The residue that stood out in this site was a tryptophan, the last but one in the target's chain, lying among leucines, lysines and arginines on a mostly helical surface. The target was a DNA alkylation repair protein from Bacteroidota, possibly a single domain of it, and the binder was an antibody Fv, a heavy and a light variable domain. Everything that follows, structures and outcomes alike, was computed; nothing was measured, and whether any of these designs truly binds is unknown.

The target's sequence: MILPLCFERIQFIPYLDLIEKYSFDSRNFVKKAVNWALRQIGKRNKELGILALHCSQRILLQQHKSAQWIAKDAIRELNDKWN

The starting binder, heavy chain then light: VH: QVQLVQSGAEVKKPGSSVKVSCKASGGSISDYLISWVRQAPGQGLEWMGWIIANYDLENYAQKFQGRVIITADESSNTAYMELNSLKSEDTAVYYCAKDLQSLRSRSSPFLSQEFDIWGQGTMVTVSS VL: DIVLTQTPLSLPVSLGDQASISCRSSQSLLDEYLNSFLHWYLQKPGQSPKLLIYKVSNRFSGVPDRFSGSGSGTDFTLKISRVEAEDLGVYFCSQALGLLSTTFGAGTKLELK

Computed backbone of the complex, before any changes:
């Protein structure tokens, strides 16, 4: 059992789901807050970085400009950090 | 079906740059993730980076970060890979390849980078 | 970075033999949906690589059913039930966990004894 990593993943998966749900809110401060939350989760460690990148990929595929902006910005930062 | 045709072989001197083209036909390059992979003589495959032209996104292998620039021109349906500051160890065949999954179909939540169509390869020789 | 280790690096066979090629990943390739992003390619001399198997066990279009893939997580296997002359060449495994990067194994050369 990989308790520390498994436990941390479980804690953040619901937040990533919320981020995805609200990624299509085009209000500027919501868009920036959602993007900030996504990037903060993804910067905690490499395992969460991978989960956040997977979330970002799902968001990117939405046909919505706000969602695409959130995802592209997060992908660039997280790829720079963990690549 | 999509086809990828690459530019011809090049001979370069150390310190110079090369720009290899990869022209798509039978489909739009903006519909796919396009990767560049190289193979030194007698050696294995080495991933260099990818571009998703429709989203203006690219990613590079750490080894090539700062030396490689991958671009696409949607009007000519062509992707490009530019490698700068060439060294003799950059002598290789350079391939472009497309991901199996189309960005338009969205049948999968992930781009899994399984490359179904490859260009014919471009030999780049770096010698004095 | 994820490292893929292929064994053996060279696999001499006779036509009609069964062949088995291993690919081991330095970390799990499972995503949160329990998919593994491990793919297999064949490169014949003088040719571009060709996709054989994607996502562990899915045969690409036109690939004969004598090819099969299996495994999960970190340990993966490509099997050829009856080697034919057209199967000779170098086999590569590859992975792409998310959009970070793709890596390839060093290759396994399937060749006649």
């Amino acid at each position: 059992m990989i308790l520390p990593l498994c436990f941390e993943r479980i804690q953040f998966i619901p937040y990533l789901d919320l981020i995805e749900k609200y990624s299509f809110d085009s209000r500027n401060f919501v868009k920036k807050a959602v993007n900030w939350a996504l990037r903060q989760i993804g910067k905690r460690n490499k395992e969460l970085g991978i989960l956040a990148l997977h979330c970002s990929q799902r968001i990117l595929l939405q046909q919505h400009k706000s969602a695409q902006w959130i995802a592209k910005d997060a992908i660039r930062e997280l790829n720079d950090k963990w690549n | 079906q999509v086809q990828l045709v690459q530019s011809g072989a090049e001979v370069k001197k150390p310190g110079s740059s090369v720009k290899v083209s990869c022209k798509a036909s039978g489909g739009s390059i903006s519909d796919y993730l396009i990767s560049w992979v190289r193979q030194a003589p007698g050696q294995g495959l080495e991933w260099m980076g990818w571009i998703i032209a429709n989203y203006d996104l690219e990613n590079y292998a750490q080894k090539f970060q700062g030396r490689v620039i991958i671009t696409a021109d949607e009007s000519s349906n062509t992707a490009y890979m530019e490698l700068n500051s060439l060294k003799s160890e950059d002598t290789a065949v350079y391939y472009c390849a497309k991901d199996l999954q189309s960005l338009r179909s969205r049948s999968s939540p992930f781009l899994s980078q399984e490359f179904d169509i490859w260009g014919q390869g471009t030999m780049v020789t770096v010698s004095s | 970075d994820i490292v893929l280790t292929q064994t053996p690096l060279s696999l001499p066979v006779s036509l009609g033999d069964q062949a088995s090629i291993s690919c081991r990943s330095s970390q799990s390739l499972l995503d949160e949906y329990l998919n593994s992003f491990l793919h297999w390619y064949l490169q014949k001399p003088g040719q571009s690589p060709k996709l054989l198997i994607y996502k562990v066990s899915n045969r690409f279009s036109g690939v004969p059913d004598r090819f099969s893939g299996s495994g999960s997580g970190t340990d993966f296997t490509l099997k050829i039930s009856r080697v034919e002359a057209e199967d000779l060449g170098v086999y590569f495994c590859s992975q792409a966990l998310g959009l970070l990067s793709t890596t390839f194994g060093a290759g396994t050369k399937l060749e006649l004894k």

Residues were numbered straight along each chain as shown, not by an antibody scheme. In the starting model, the second heavy loop, CDR-H2, ran along the target's Leu60, Gln68, Lys72, Arg76 and Asn79. CDR-H3 sat near His54, Gln57 and Arg58. The third light loop, CDR-L3, reached Ile50, Leu53 and that tryptophan, Trp82. Each trial was compared with the best design so far, the baseline.

Trial 1 changed two neighbours in CDR-H2. The heavy p.Tyr55Asn + p.Asp56Glu variant was predicted to be a far weaker binder than the baseline, which stayed as it was. Heavy Tyr55 had rested against the target's Leu60 and Gln68, and the backbone of heavy Asp56 had hydrogen-bonded to Arg76. Neither replacement could be placed with confidence. Asparagine has no aromatic ring to offer Leu60, which may be part of the reason, but the two substitutions were not separated.

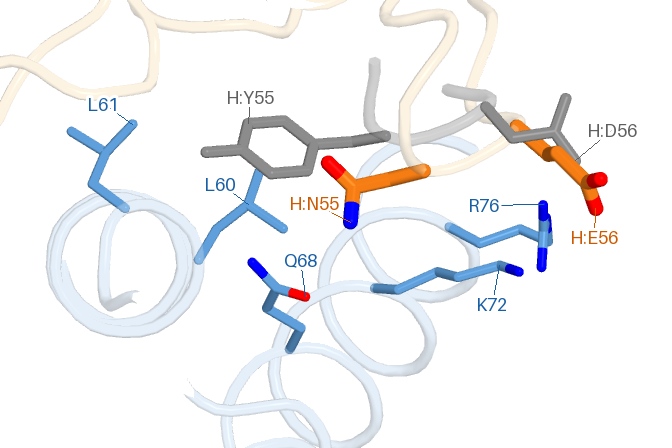
Heavy p.Tyr55Asn + p.Asp56Glu near target Leu60, Leu61, Gln68, Lys72 and Arg76, with the old side chains gray, the new ones orange and the target's residues blue. Dashes in these pictures mark polar contacts in a single prediction; the text goes by what most predictions agree on, which may be fewer bonds.

Trial 2 moved to CDR-L1. The light p.Glu32Trp variant bound the target about equally, probably, so the baseline was kept. Glu32 had made no steady contact. Trp32 settled against the target's Arg9 and Leu51, while light Tyr33 came to lie against His54. A large aromatic had found partners, then, without any predicted benefit, and the contacts don't say why.

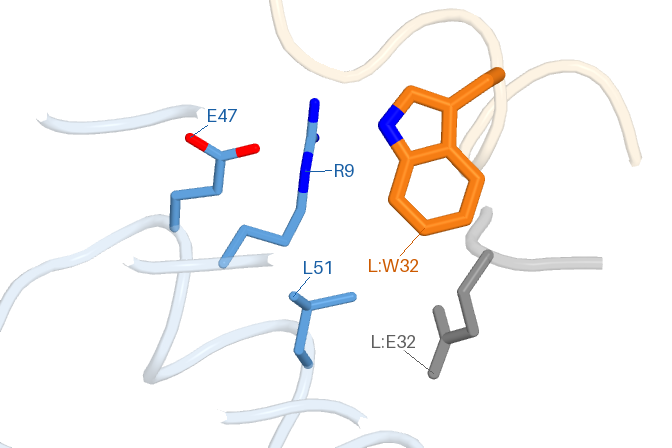
Light p.Glu32Trp near target Arg9, Glu47 and Leu51, with the old binder laid onto the new pose.

Trial 3 took two positions in CDR-H3. For heavy p.Arg106Ile + p.Pro109Trp, the predicted change in affinity was a loss, and a large one; the baseline stood. Arg106 had only grazed the target's Gln63, whereas Pro109 had lain against Arg58. In the new model, neither side chain had a reliable position. Tryptophan is much bulkier than proline and may not have fitted, though the paired substitutions leave the blame open.

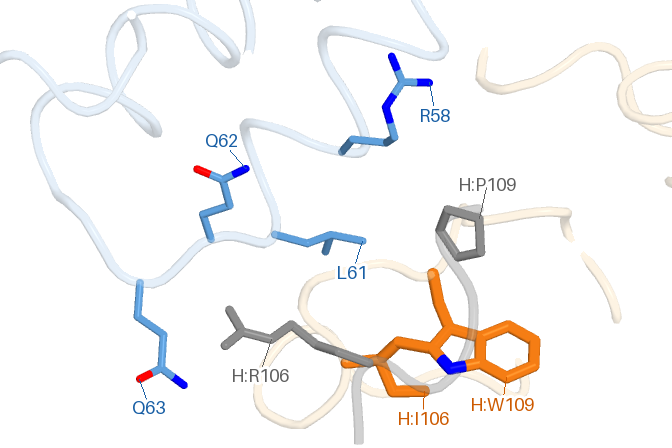
Heavy p.Arg106Ile + p.Pro109Trp near target Arg58, Leu61, Gln62 and Gln63.

Trial 4 gave a side chain to a glycine in CDR-L3. Should the binder carry light p.Gly98Thr, its affinity for the target would be expected to fall, so the substitution was dropped. Gly98 had made a backbone hydrogen bond to the target's His54; Thr98 merely skimmed Leu53 and His54. On the heavy chain, Leu57 lost its packing on Lys72 and Tyr60 its backbone bond to Asn83, while Asn59 exchanged packing on Asn79 for a hydrogen bond to it. The backbone of Tyr55 gained a bond to Lys72, and Leu111 gained contact with Leu61. Threonine perhaps took up room without packing well in return.

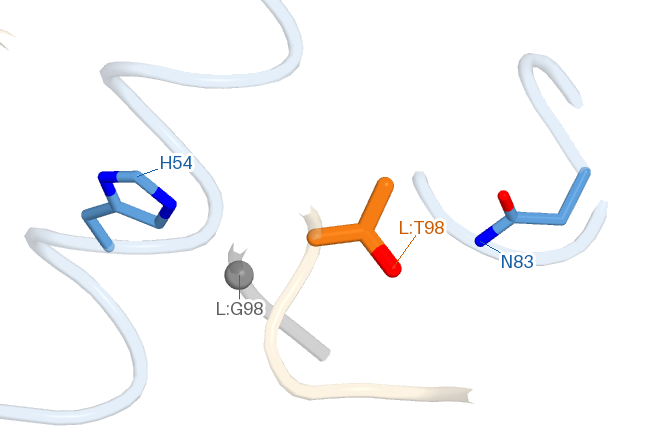
Light p.Gly98Thr near target His54 and Asn83.

Trial 5 returned to heavy position 109. The heavy p.Pro109Lys variant was predicted to be a stronger binder than the baseline, and it became the new one. Proline had packed against the target's Arg58. Lysine made only light contact with Gln57, Arg58 and Leu61. Around it, the backbone of heavy Tyr55 now bonded to Lys72, and light Tyr33 lay against Arg58. Lysine and Arg58 are both positively charged, so the benefit may have come through those neighbours rather than from lysine's own touch.

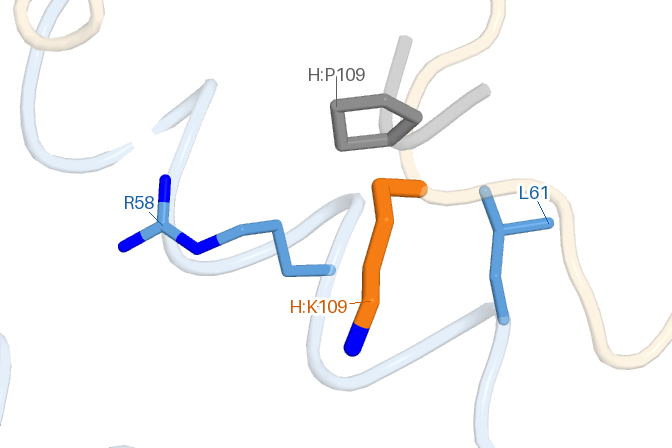
Heavy p.Pro109Lys near target Arg58 and Leu61.

Trial 6, with Lys109 in place, changed one residue on each chain. The heavy p.Tyr55Phe + light p.Gly98Val variant bound the target better, probably, and both substitutions were carried forward. Phe55 still lay on the target's Leu60 and Gln68 and now packed against Lys72 too, in place of the backbone bond there. Gly98 had scarcely met His54 and Gln57; Val98 packed against both. Heavy Leu103 also picked up Leu61. Valine offers a greasy surface that glycine lacks, a plausible contribution, but the pair was never split.

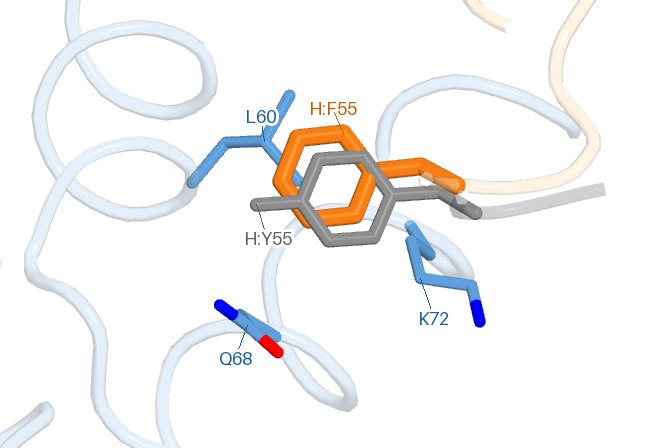
Heavy p.Tyr55Phe, from the pair in trial 6, near target Leu60, Gln68 and Lys72.

Trial 7 again paired the chains. For heavy p.Asp56Asn + light p.Leu100Val, the predicted change in affinity was a large loss, and the baseline held. Asn56 kept the hydrogen bond to the target's Arg76, which the backbone makes. Leu100 had lain against Leu53, Asn79, Trp82 and Asn83, but Val100 just brushed Leu53. Heavy Leu103 also let go of Leu61. Valine is shorter than leucine, which could explain the lost reach; the share owed to Asn56 is unknown.

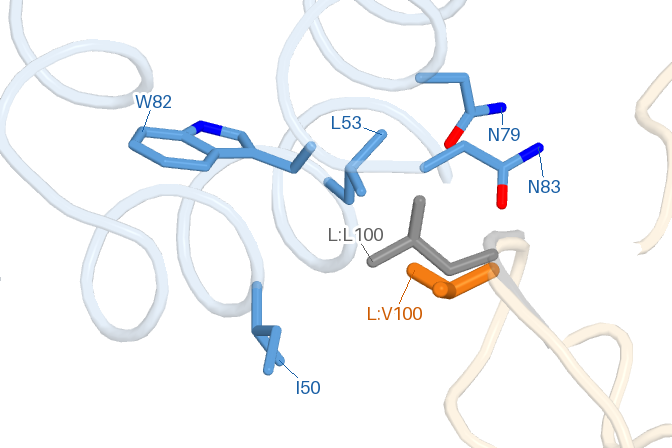
Light p.Leu100Val, from the pair in trial 7, near target Ile50, Leu53, Asn79, Trp82 and Asn83.

Trial 8 stayed in CDR-H3. Should the binder carry heavy p.Gln101His + p.Phe110Leu, its affinity for the target would be expected to hold steady, and the baseline was left alone. Position 101 had no steady target contact with either residue. At 110, leucine packed against the target's His54 and Gln57, just as phenylalanine had. Both are hydrophobic, and that may be all this spot asks for.

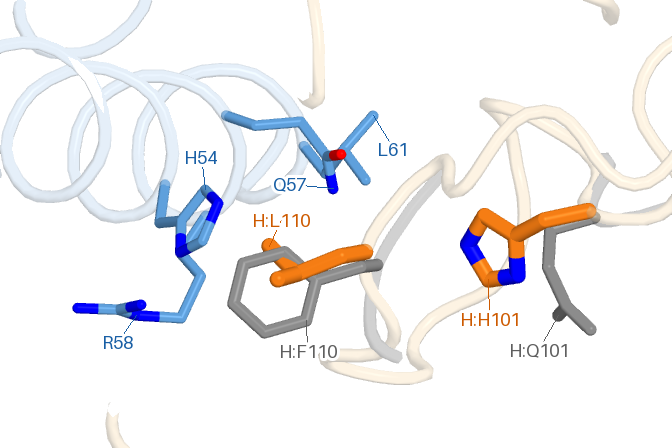
Heavy p.Gln101His + p.Phe110Leu near target His54, Gln57, Arg58 and Leu61.

Trial 9 altered a CDR-H3 residue that faced no target partner. The heavy p.Glu114Ala variant was predicted to be a weaker binder than the baseline, and wasn't kept. Neither glutamate nor alanine touched the target steadily, yet contacts elsewhere shifted. Heavy Leu103 lost Leu61, heavy Phe110 lost His54, and light Tyr33 lost its hydrogen bond to Arg58; light Asp31 gained packing on His54. The effect was presumably indirect, since alanine removes both a charge and most of the side chain.

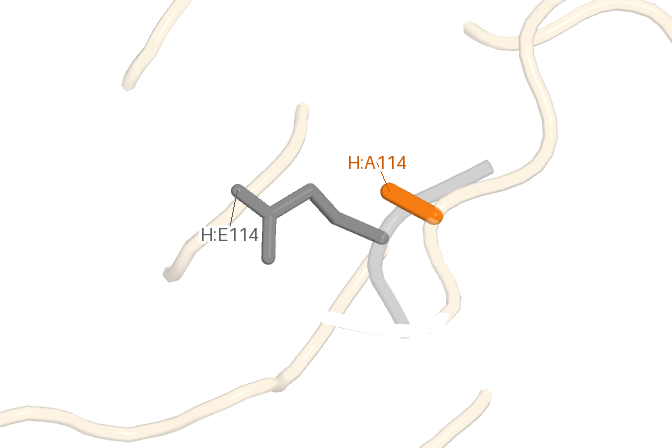
Heavy p.Glu114Ala, where no target residue is close enough to be drawn.

Trial 10 tested one of trial 8's substitutions alone. The heavy p.Phe110Leu variant bound the target about equally, probably, and the baseline remained. Leu110 packed on the target's His54 and Gln57, as Phe110 had. Light Tyr33 lost its hydrogen bond to Arg58, while the backbone of light Leu30 gained one to Arg9. Leucine's hydrophobic surface seemingly did the same job as the ring.

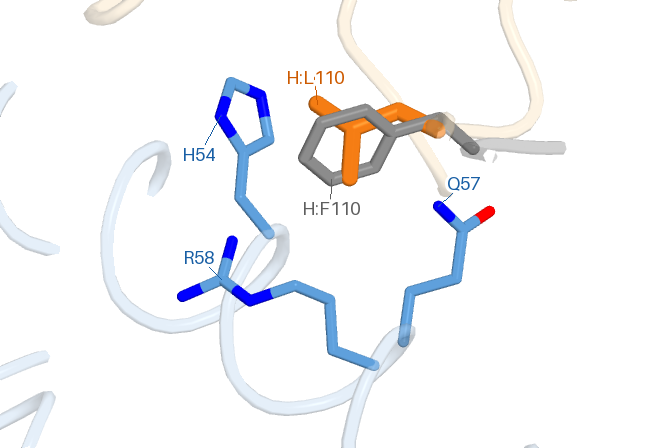
Heavy p.Phe110Leu near target His54, Gln57 and Arg58.

Trial 11 enlarged a side chain in the middle of CDR-H2. For heavy p.Leu57Phe, the predicted change in affinity was a large loss, so Leu57 stayed. Leucine had nestled against the target's Lys72, Ile75 and Arg76. Phenylalanine touched all three and Leu60 as well. Around it, though, Phe55 exchanged its packing on Lys72 for a backbone bond, Asp56 lost its backbone bond to Arg76, and Asn59 lost its packing on Asn79. The bigger ring probably crowded its neighbours: more contact at one position, less order around it.

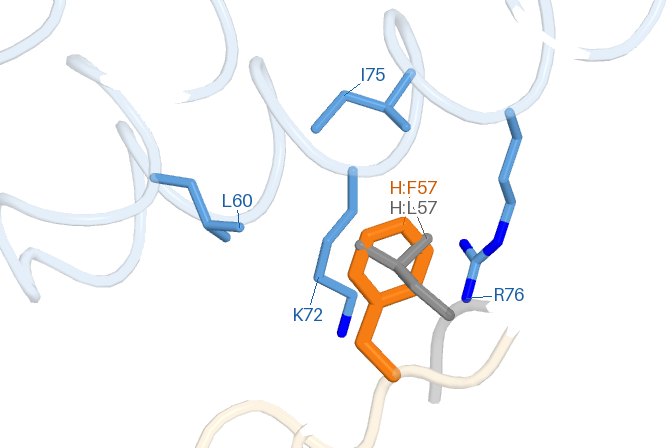
Heavy p.Leu57Phe near target Leu60, Lys72, Ile75 and Arg76.

Trial 12 changed both flanks of that loop. Should the binder carry heavy p.Phe55Glu + p.Asn59Tyr, its affinity for the target would be expected to fall steeply, and the baseline was retained. Glu55 still lay along the target's Leu60 and Gln68, and it hydrogen-bonded to Gln68 and, through its backbone, to Lys72. Tyr59 packed against Asn79 and Asn83 but lost the old hydrogen bond to Asn83. Heavy Tyr60 lost its backbone bond to Asn83 too, and light Leu100 came away from Trp82. A charged glutamate is a poor match for Leu60, which may have mattered, but the pair can't be untangled.

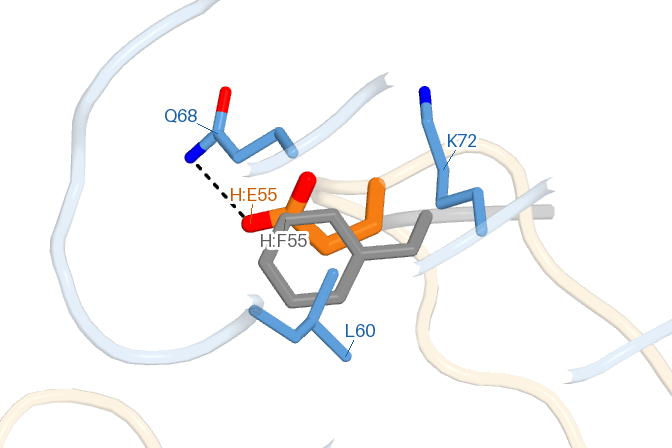
Heavy p.Phe55Glu, from the pair in trial 12, near target Leu60, Gln68 and Lys72.

Trial 13 went back to CDR-L3. The light p.Leu99His variant was predicted to be a far weaker binder than the baseline, which didn't change. Leu99 had packed among the target's Leu53, Gln57 and Ile75, with a backbone bond to Asn79. His99 lay instead against Lys46 and Trp82. Light Val98 moved from His54 to Ile50, light Leu97 gained a backbone bond to His54, and heavy Asn59 and Leu103 lost their packing on Asn79 and Leu61. Histidine is more polar than leucine, and likely suited the greasy spot by Leu53 and Ile75 poorly.

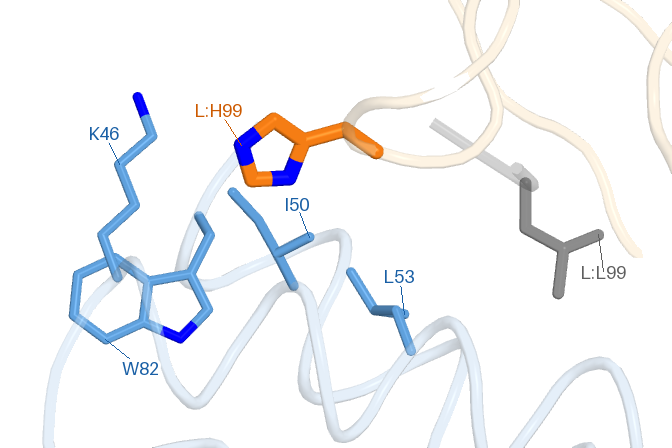
Light p.Leu99His near target Lys46, Ile50, Leu53 and Trp82, with the old binder laid onto the new pose.

Trial 14 combined a new substitution with a familiar one. The heavy p.Arg104Asn + p.Phe110Leu variant bound the target about equally, probably, so the baseline stayed put. Both Arg104 and Asn104 met the target's Gln63 only in passing, so losing the positive charge there apparently cost little. Leu110 kept Gln57 but not His54 this time, and light Tyr33 again lost its hydrogen bond to Arg58.

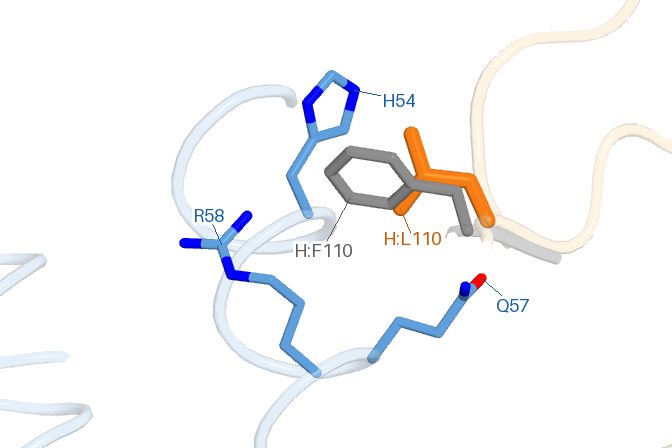
Heavy p.Phe110Leu, from the pair in trial 14, near target His54, Gln57 and Arg58.

Trial 15 trimmed the light valine brought in earlier. For light p.Val98Ala, the predicted change in affinity was a loss, and Val98 was kept. Valine had packed on the target's His54 and Gln57. Alanine turned up against Ile50 and Leu53, with a backbone hydrogen bond to His54, and heavy Leu103 lost Leu61. The smaller side chain perhaps filled the space less well, and the extra bond evidently didn't make up for it in the prediction.

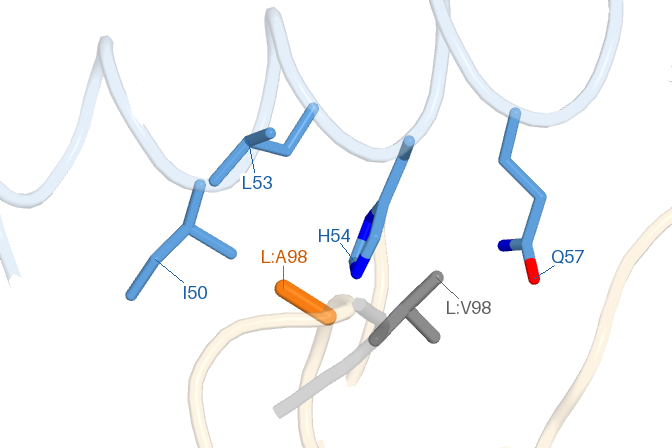
Light p.Val98Ala near target Ile50, Leu53, His54 and Gln57.

Trial 16 tested heavy position 59 by itself. Should the binder carry heavy p.Asn59Ile, its affinity for the target would be expected to fall, and Asn59 remained. Asparagine had packed on the target's Asn79 and hydrogen-bonded to Asn83. Isoleucine packed on Ile75 and Asn79 but couldn't make that bond, because its side chain is purely hydrocarbon. Other contacts were reshuffled: heavy Leu111 gained Leu61 as Leu103 lost it, and light Leu97 gained a backbone bond to His54 as Glu32 lost its packing there. Phe55 swapped packing on Lys72 for a backbone bond. The missing polar partner for Asn83 is the simplest explanation.

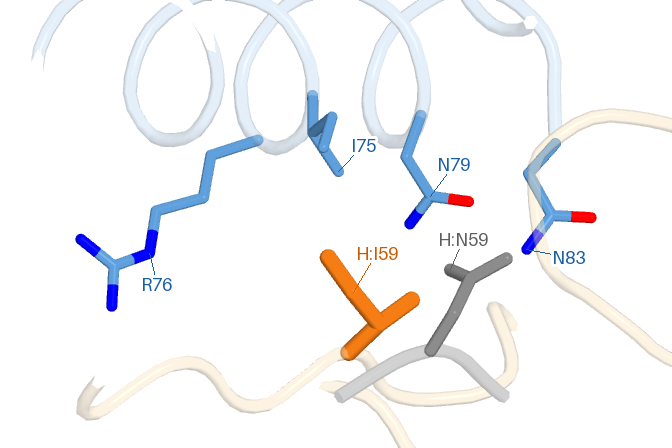
Heavy p.Asn59Ile near target Ile75, Arg76, Asn79 and Asn83.

Trial 17 revisited two positions from trial 7. The heavy p.Asp56Glu + light p.Leu100Val variant was predicted to be a far weaker binder than the baseline, which was kept. Glu56 held the backbone bond to the target's Arg76. Val100 had only faint contact with Leu53 and Asn79, and no longer reached Trp82 or Asn83. Heavy Arg104 gained a backbone bond to Gln63, while Leu103 lost Leu61. Valine's shorter reach is again the likely culprit, though it never appeared without a change at 56.

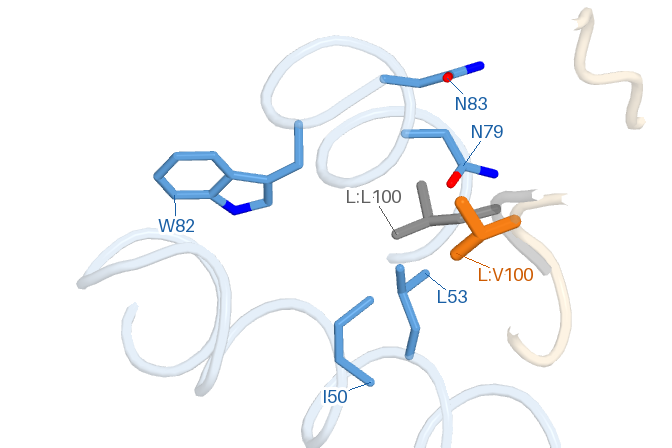
Light p.Leu100Val, from the pair in trial 17, near target Ile50, Leu53, Asn79, Trp82 and Asn83.

The overall best was therefore the baseline set in trial 6: the starting binder with heavy p.Tyr55Phe + p.Pro109Lys and light p.Gly98Val. It was predicted to bind far more strongly than the start.

The final binder, heavy chain then light: VH: QVQLVQSGAEVKKPGSSVKVSCKASGGSISDYLISWVRQAPGQGLEWMGWIIANFDLENYAQKFQGRVIITADESSNTAYMELNSLKSEDTAVYYCAKDLQSLRSRSSKFLSQEFDIWGQGTMVTVSS VL: DIVLTQTPLSLPVSLGDQASISCRSSQSLLDEYLNSFLHWYLQKPGQSPKLLIYKVSNRFSGVPDRFSGSGSGTDFTLKISRVEAEDLGVYFCSQALVLLSTTFGAGTKLELK

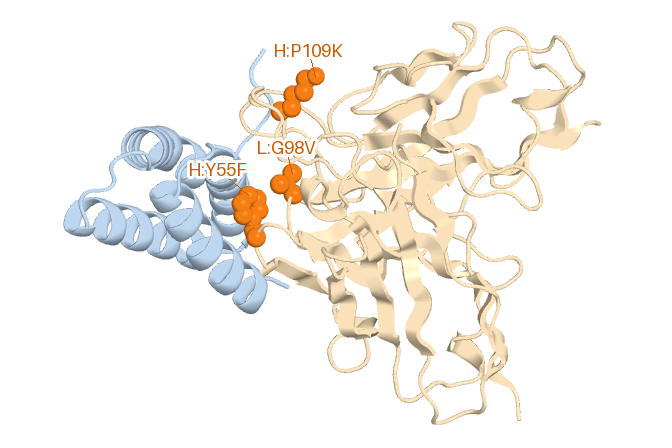
The whole final complex, target pale blue and binder pale orange, with the side chains that differ from the start as orange spheres.

So what did this target want from a binder, as far as the predictions go? On the heavy chain, they favored an aromatic residue at 55, over Leu60 and Gln68; asparagine and glutamate did badly there, though always alongside another change. Leucine suited 57, and the larger phenylalanine, tested alone, was a large setback. Asparagine suited 59, where it could both pack on Asn79 and hydrogen-bond to Asn83. Position 56 is unsettled, because it was never changed alone; its bond to Arg76 came from the backbone and survived in two of the three variants tried.

In CDR-H3, lysine was favored over proline at 109, while bulky tryptophan fared badly in a pair. Position 110 accepted phenylalanine or leucine against Gln57. Glu114 was worth keeping despite touching nothing on the target.

On the light chain, the predictions favored hydrophobic side chains of the right size: valine rather than alanine at 98, and leucine at 99, where histidine was a large step down. Leucine also looked right at 100, against Leu53 and Trp82, with the caution that valine was only tried in pairs. Position 32 tolerated glutamate or tryptophan in the starting binder.

What to avoid, then, was polar or charged side chains over the target's leucines, shortened ones near Trp82, and oversized ones in the middle of CDR-H2. Added contacts alone were a poor guide: several variants gained some and were still predicted to bind no better, or worse.